Interviewer: The target is an addiction module component from Cyanobacteriota, possibly just one domain of it: MPKLELTVNQVIDLVKQLPKKDKFAVLHALNQETGTRSEEEQSKQEEQQLRALSAKRGLDWDRLSEDDRDVLANKLLR

The starting binder is an antibody Fv: VH: QVQLVQSGAEVKKPGASVKVSCKASGYSFFKSYFHWVRQAPGQGLEWMGRIDIAMDITKYAPRLQDRVTMTRDTSTSTVYMELSSLRSEDTAVYYCARRARYIEEGEIVWGQGTTVTVSS VL: DVVMTQSPLSLPVTLGQPASISCKSSQSLVSRLGNTLLNWFQQRPGQSPRRLIYKVSNRDSGVPDRFSGSGSGTDFTLKISRVEAEDVGVYYCMQTVQFPHTFGQGTRLEIK

How does it sit?

Designer: Mostly against acidic helices. Numbering is sequential along each chain; H: and L: mark the binder's heavy and light chains, and target residues have no prefix. H:Arg50, H:Arg72, H:Arg99 and H:Arg101 form salt bridges, H:Tyr102 rests against Leu50, Trp61 and Ala73, and CDR-L1 gathers around Asp68. All structures and outcomes here are predictions, untested by experiment.

Interviewer: H:Ile103, in CDR-H3, only grazes Asp70. True or false: H:Ile103 to Val would favor binding.

Designer: True, by prediction, and it becomes the baseline. Valine, one carbon smaller, still grazes Asp70, while L:Leu33 loses contact with Leu59. The contacts don't explain the gain.

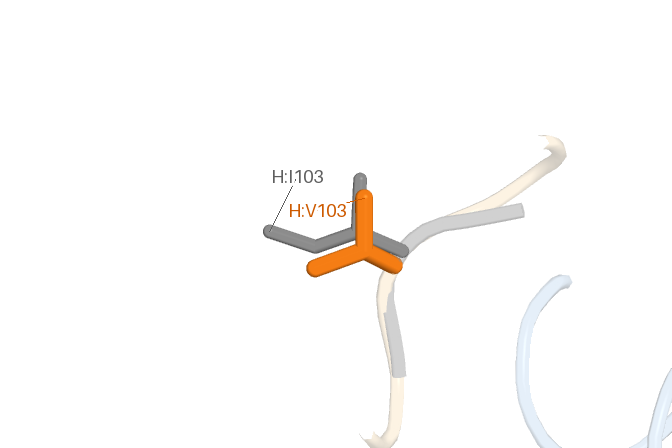
H:Ile103 to Val, old side chain gray and new orange; target residues, blue in close-ups, are too distant to appear here. In every panel, a dashed line is a polar contact in that particular model; the text follows the consensus of the predictions, so the two can differ.

Interviewer: L:Ser31, in CDR-L1, hydrogen-bonds to Asp68. Can L:Ser31 to Lys be regarded as beneficial?

Designer: No, it is predicted to be detrimental. Lysine merely brushes Arg63, Ser65 and Asp68. Both the serine's bond and L:Leu33's backbone bond to Asp68 disappear, so a complementary charge apparently cannot replace a short, well-placed donor.

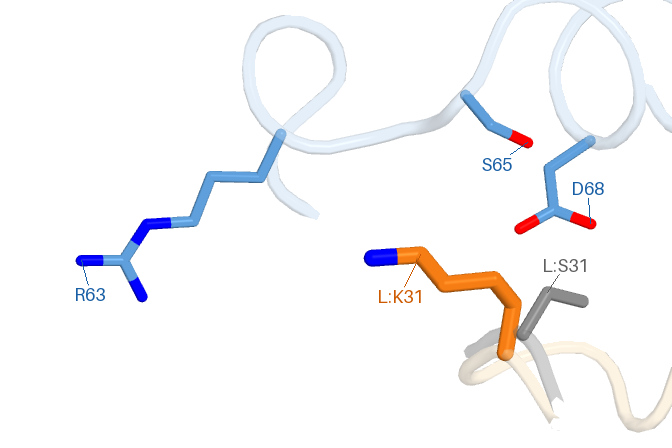
L:Ser31 to Lys, with Arg63, Ser65 and Asp68.

Interviewer: H:Met55, in CDR-H2, lies against Lys44 and Glu47. Tell me whether H:Met55 to Glu affects binding.

Designer: It seems to: predicted binding weakens. Glutamate gives up that packing and brings negative charge near Glu47, which probably repels it.

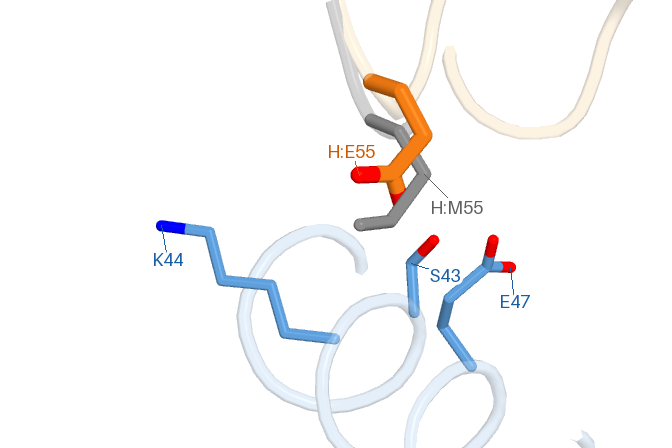
H:Met55 to Glu, with Ser43, Lys44 and Glu47.

Interviewer: In the baseline's CDR-L1, L:Arg32 touches Leu64 and makes a backbone hydrogen bond to Asp68, while L:Asn35 skims Asp68 and Val71. Is the binder improved by L:Arg32 to Ile with L:Asn35 to Leu?

Designer: It appears so in the model, and both carry forward. Isoleucine leans on Arg63 and Leu64, leucine on Asp67 and Val71, and CDR-H3 gains contacts with Arg69 and Asp70. Nonpolar side chains plausibly suit Leu64 and Val71, though neither mutation can take sole credit.

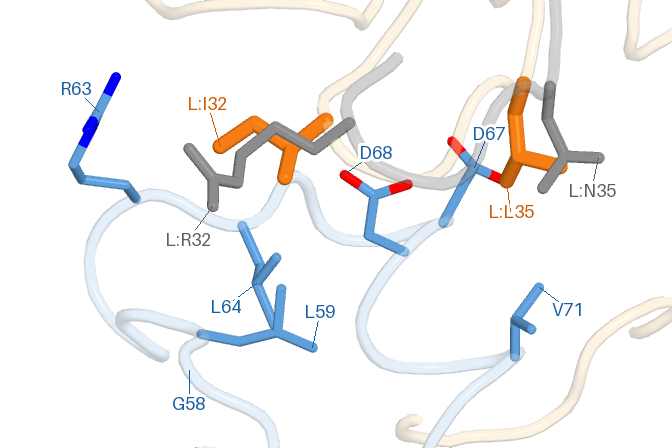
L:Arg32 to Ile and L:Asn35 to Leu, with target residues including Arg63, Leu64, Asp67 and Val71.

Interviewer: H:Ser28, in CDR-H1, hydrogen-bonds to Glu39. True or false: H:Ser28 to Asn would favor binding.

Designer: False; predicted binding is about the same, so serine stays. Asparagine hardly reaches Glu39, and H:Phe30 loses its contact there, suggesting that Glu39 contributes little.

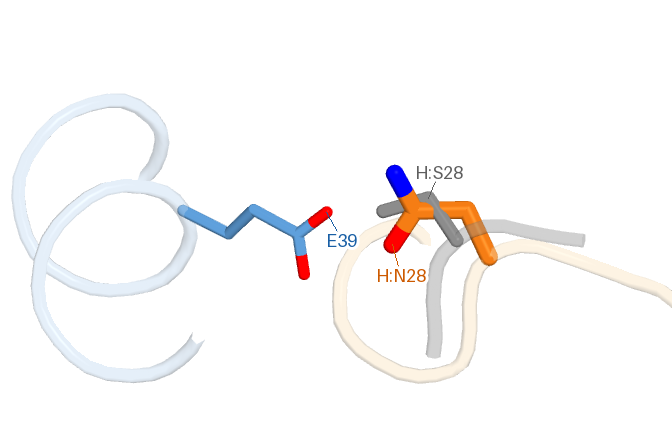
H:Ser28 to Asn, with Glu39.

Interviewer: H:Met55 contacts Lys44 and Glu47. H:Tyr102, in CDR-H3, nestles among Leu50, Trp61, Arg69 and Ala73, hydrogen-bonding to Glu47 and, by its backbone, Asp70. Can H:Met55 to Arg with H:Tyr102 to Phe be considered beneficial?

Designer: No, the pair is computed to be detrimental. Arginine forms a salt bridge with Glu47 but leaves Lys44. Phenylalanine keeps the ring's packing without the Glu47 bond, and H:Val103 loses its backbone bond to Asp70. These losses may outweigh the bridge, but this variant can't separate the two mutations.

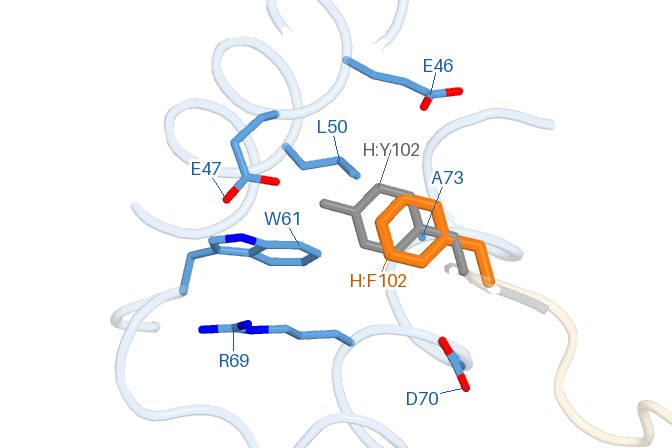
H:Tyr102 to Phe, with target residues including Glu47, Leu50, Trp61 and Ala73.

Interviewer: H:Lys31, in CDR-H1, just brushes Ser43. Tell me whether H:Lys31 to Asn affects binding.

Designer: It doesn't appear to in the prediction, so lysine stays. Asparagine touches Ser43 just as lightly, and probably neither contributes much.

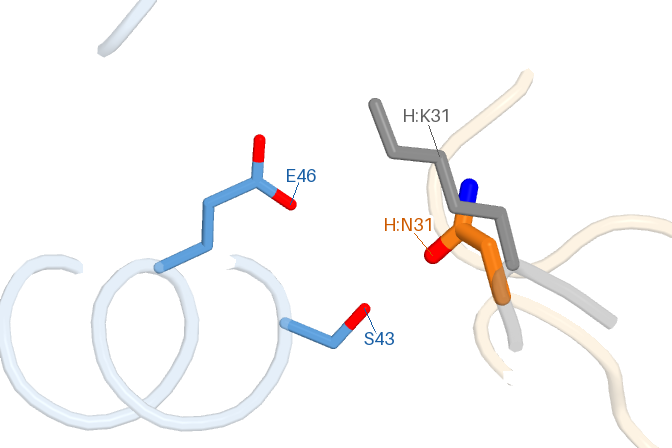
H:Lys31 to Asn, with Ser43 and Glu46.

Interviewer: L:Leu35 rests on Asp67 and Val71. Is the binder improved by L:Leu35 to Val?

Designer: It appears not; modelled binding worsens. Valine makes no lasting target contact. It is also nonpolar, but probably too short to span the gap.

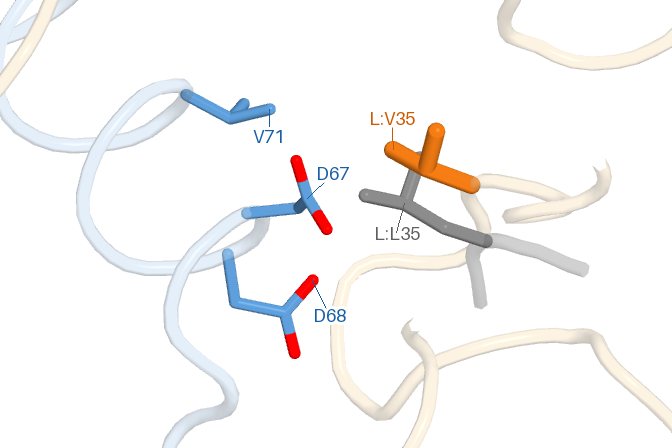
L:Leu35 to Val, with Asp67, Asp68 and Val71.

Interviewer: H:Ser28 bonds to Glu39, while L:Val30, in CDR-L1, has no consistent target contact. True or false: H:Ser28 to Asn with L:Val30 to Leu would favor binding.

Designer: False; expected binding hardly changes, and neither is kept. Asparagine again only skims Glu39, and the longer leucine still finds no stable partner on the target.

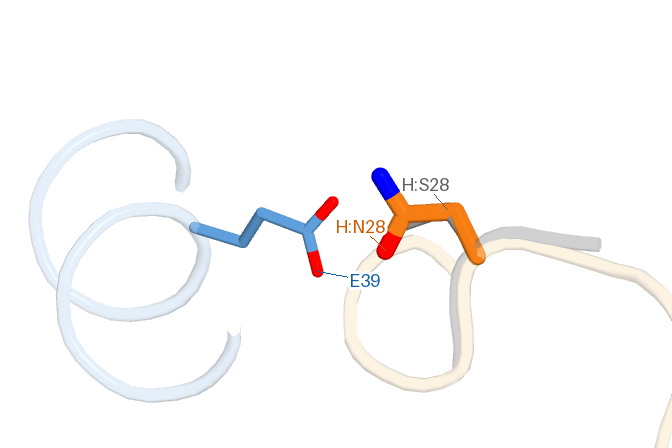
H:Ser28 to Asn, beside Glu39.

Interviewer: H:Tyr33, in CDR-H1, lies against Glu66. Can H:Tyr33 to His be regarded as beneficial?

Designer: No, it is predicted to be inconsequential, so tyrosine stays. Histidine keeps the packing and hydrogen-bonds to Glu66, while H:Arg101 gains a bond to Ser43's backbone. The new bonds may only repay the cost of shedding water.

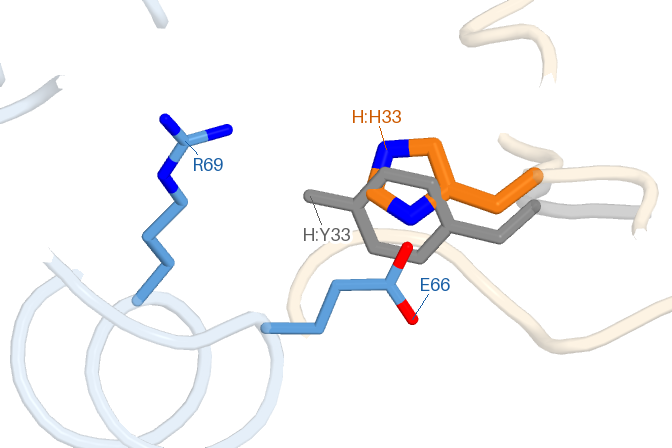
H:Tyr33 to His, with Glu66 and Arg69.

Interviewer: H:Ile53, in CDR-H2, makes no sustained target contact. Tell me whether H:Ile53 to Pro affects binding.

Designer: It seems to: predicted binding improves, and proline joins the baseline. It doesn't engage the target either, but hydrogen bonds appear from H:Phe30's backbone to Ser43, H:Tyr33 to Arg69, and H:Arg101 to Ser43's backbone, while L:Thr96 loses its bond to Asp67. Proline restricts the backbone and may help position neighboring loops.

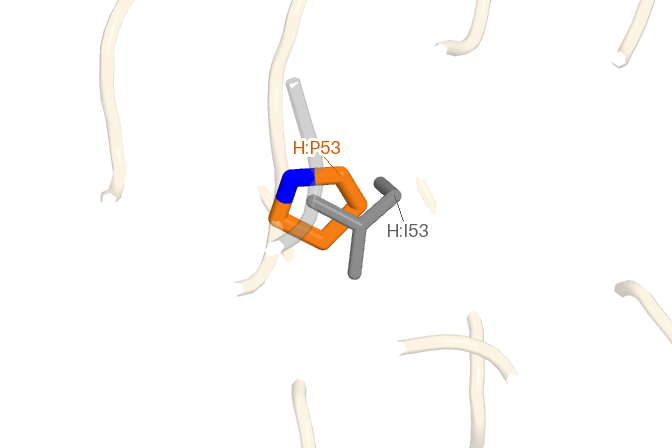
H:Ile53 to Pro, with no target residue near enough to draw.

Interviewer: H:Tyr102 now touches Glu46 as well as its earlier partners, and still bonds to Glu47. Is the binder improved by H:Tyr102 to Phe alone?

Designer: It appears not; the prediction barely moves, so tyrosine stays. Phenylalanine retains the packing and the Asp70 backbone bond, now simply resting against Glu47, while H:Arg101 gains a salt bridge with Glu46. The ring seems to matter more than the hydroxyl. That casts suspicion on H:Met55 to Arg in the earlier pair, although the baseline differs.

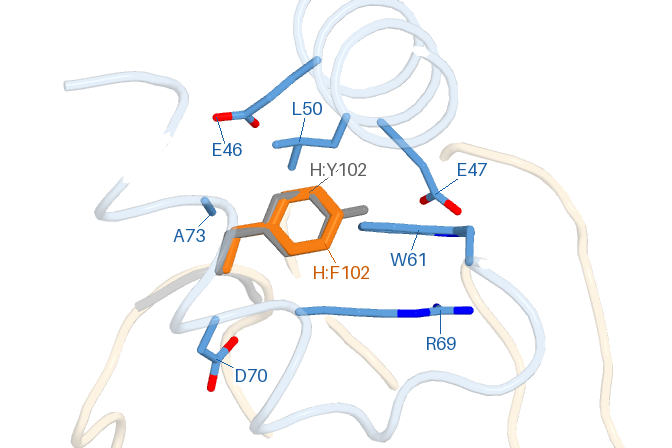
H:Tyr102 to Phe, with target residues including Glu46, Glu47, Leu50 and Trp61.

Interviewer: L:Ser31 still bonds to Asp68. True or false: L:Ser31 to His would favor binding.

Designer: False; it is predicted to disfavor binding. Histidine bonds to Asp68 and adds packing against Leu64 and Ser65, yet L:Leu33's backbone bond to Asp68 disappears, as with lysine. Larger side chains probably nudge the loop out of position.

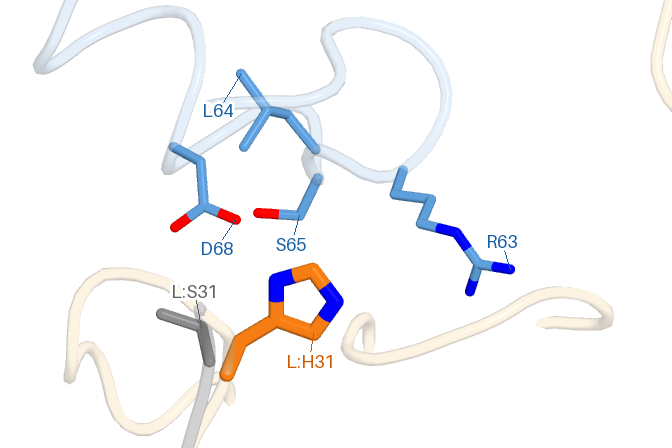
L:Ser31 to His, with Arg63, Leu64, Ser65 and Asp68.

Interviewer: H:Arg101, in CDR-H3, bonds to Ser43's backbone, and L:Leu35 meets Asp67 and Val71. Can H:Arg101 to Tyr with L:Leu35 to Trp be considered beneficial?

Designer: No, the model finds it detrimental. Tyrosine only grazes Ser43 and Asp70, and tryptophan keeps just Val71. H:Phe30, H:Tyr102 and H:Val103 lose hydrogen bonds, though H:Lys31 gains a salt bridge with Glu46. Either bulky ring could be disturbing the fit.

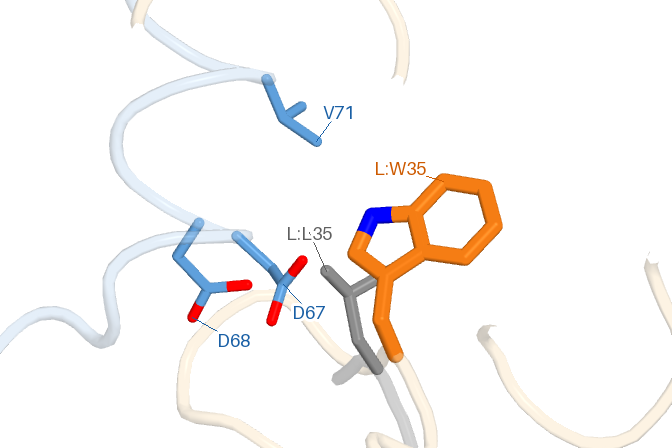
L:Leu35 to Trp, with Asp67, Asp68 and Val71.

Interviewer: H:Arg99, in CDR-H3, forms salt bridges with Glu66, Asp67 and Asp70, and L:Leu35 still covers Asp67 and Val71. Is the binder improved by H:Arg99 to Lys with L:Leu35 to Asn?

Designer: It appears not; predicted binding worsens greatly. Lysine holds both aspartates but loses Glu66, asparagine trades leucine's packing for a bond to Asp68, and H:Tyr33 and H:Tyr102 lose Arg69. Arginine's broad charged group may span the acidic cluster better, but either mutation could drive the loss.

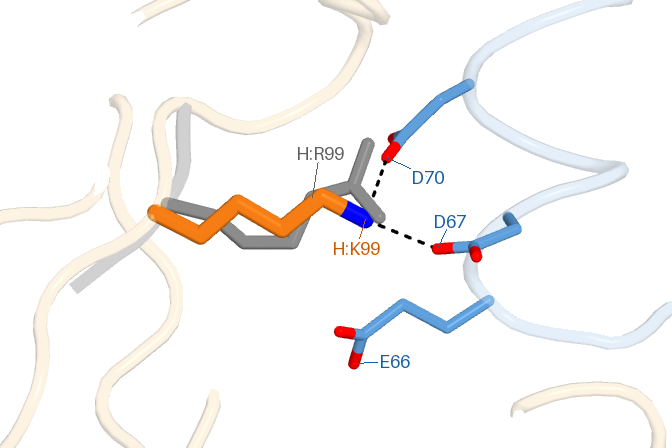
H:Arg99 to Lys, with the old binder laid onto the new pose beside Glu66, Asp67 and Asp70.

Interviewer: Which design comes out best overall?

Designer: The one combining H:Ile103 to Val, L:Arg32 to Ile, L:Asn35 to Leu and H:Ile53 to Pro. It is predicted to be far better than the start, with moderate confidence in its interface: VH: QVQLVQSGAEVKKPGASVKVSCKASGYSFFKSYFHWVRQAPGQGLEWMGRIDPAMDITKYAPRLQDRVTMTRDTSTSTVYMELSSLRSEDTAVYYCARRARYVEEGEIVWGQGTTVTVSS VL: DVVMTQSPLSLPVTLGQPASISCKSSQSLVSILGLTLLNWFQQRPGQSPRRLIYKVSNRDSGVPDRFSGSGSGTDFTLKISRVEAEDVGVYYCMQTVQFPHTFGQGTRLEIK

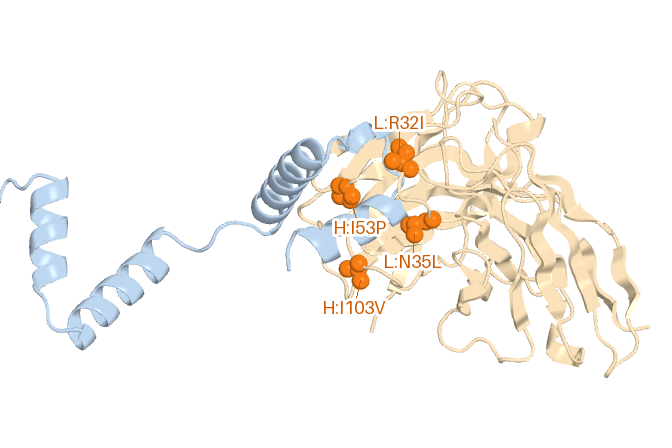
The final complex, target pale blue and binder pale orange, with side chains that differ from the start as orange spheres.

Interviewer: What does this target want from a binder?

Designer: The predictions favor designs with arginines facing its acids: H:Arg99 at Glu66, Asp67 and Asp70, H:Arg50 at Glu66, and H:Arg72 at Glu40. They also favor nonpolar packing, with an aromatic ring at H:102, methionine at H:55, and L:Ile32, L:Leu33 and L:Leu35 around Leu64 and Val71. Small L:Ser31 suits Asp68, while H:Pro53 and H:Val103 seem to help indirectly. The mutations tried at H:28, H:31, H:33 and L:30 matter little.

They argue against bulk at L:31, negative charge at H:55 and shortening L:Leu35. Even on this acidic surface, they disfavor the variants that add positive charge at the expense of existing packing or backbone hydrogen bonds.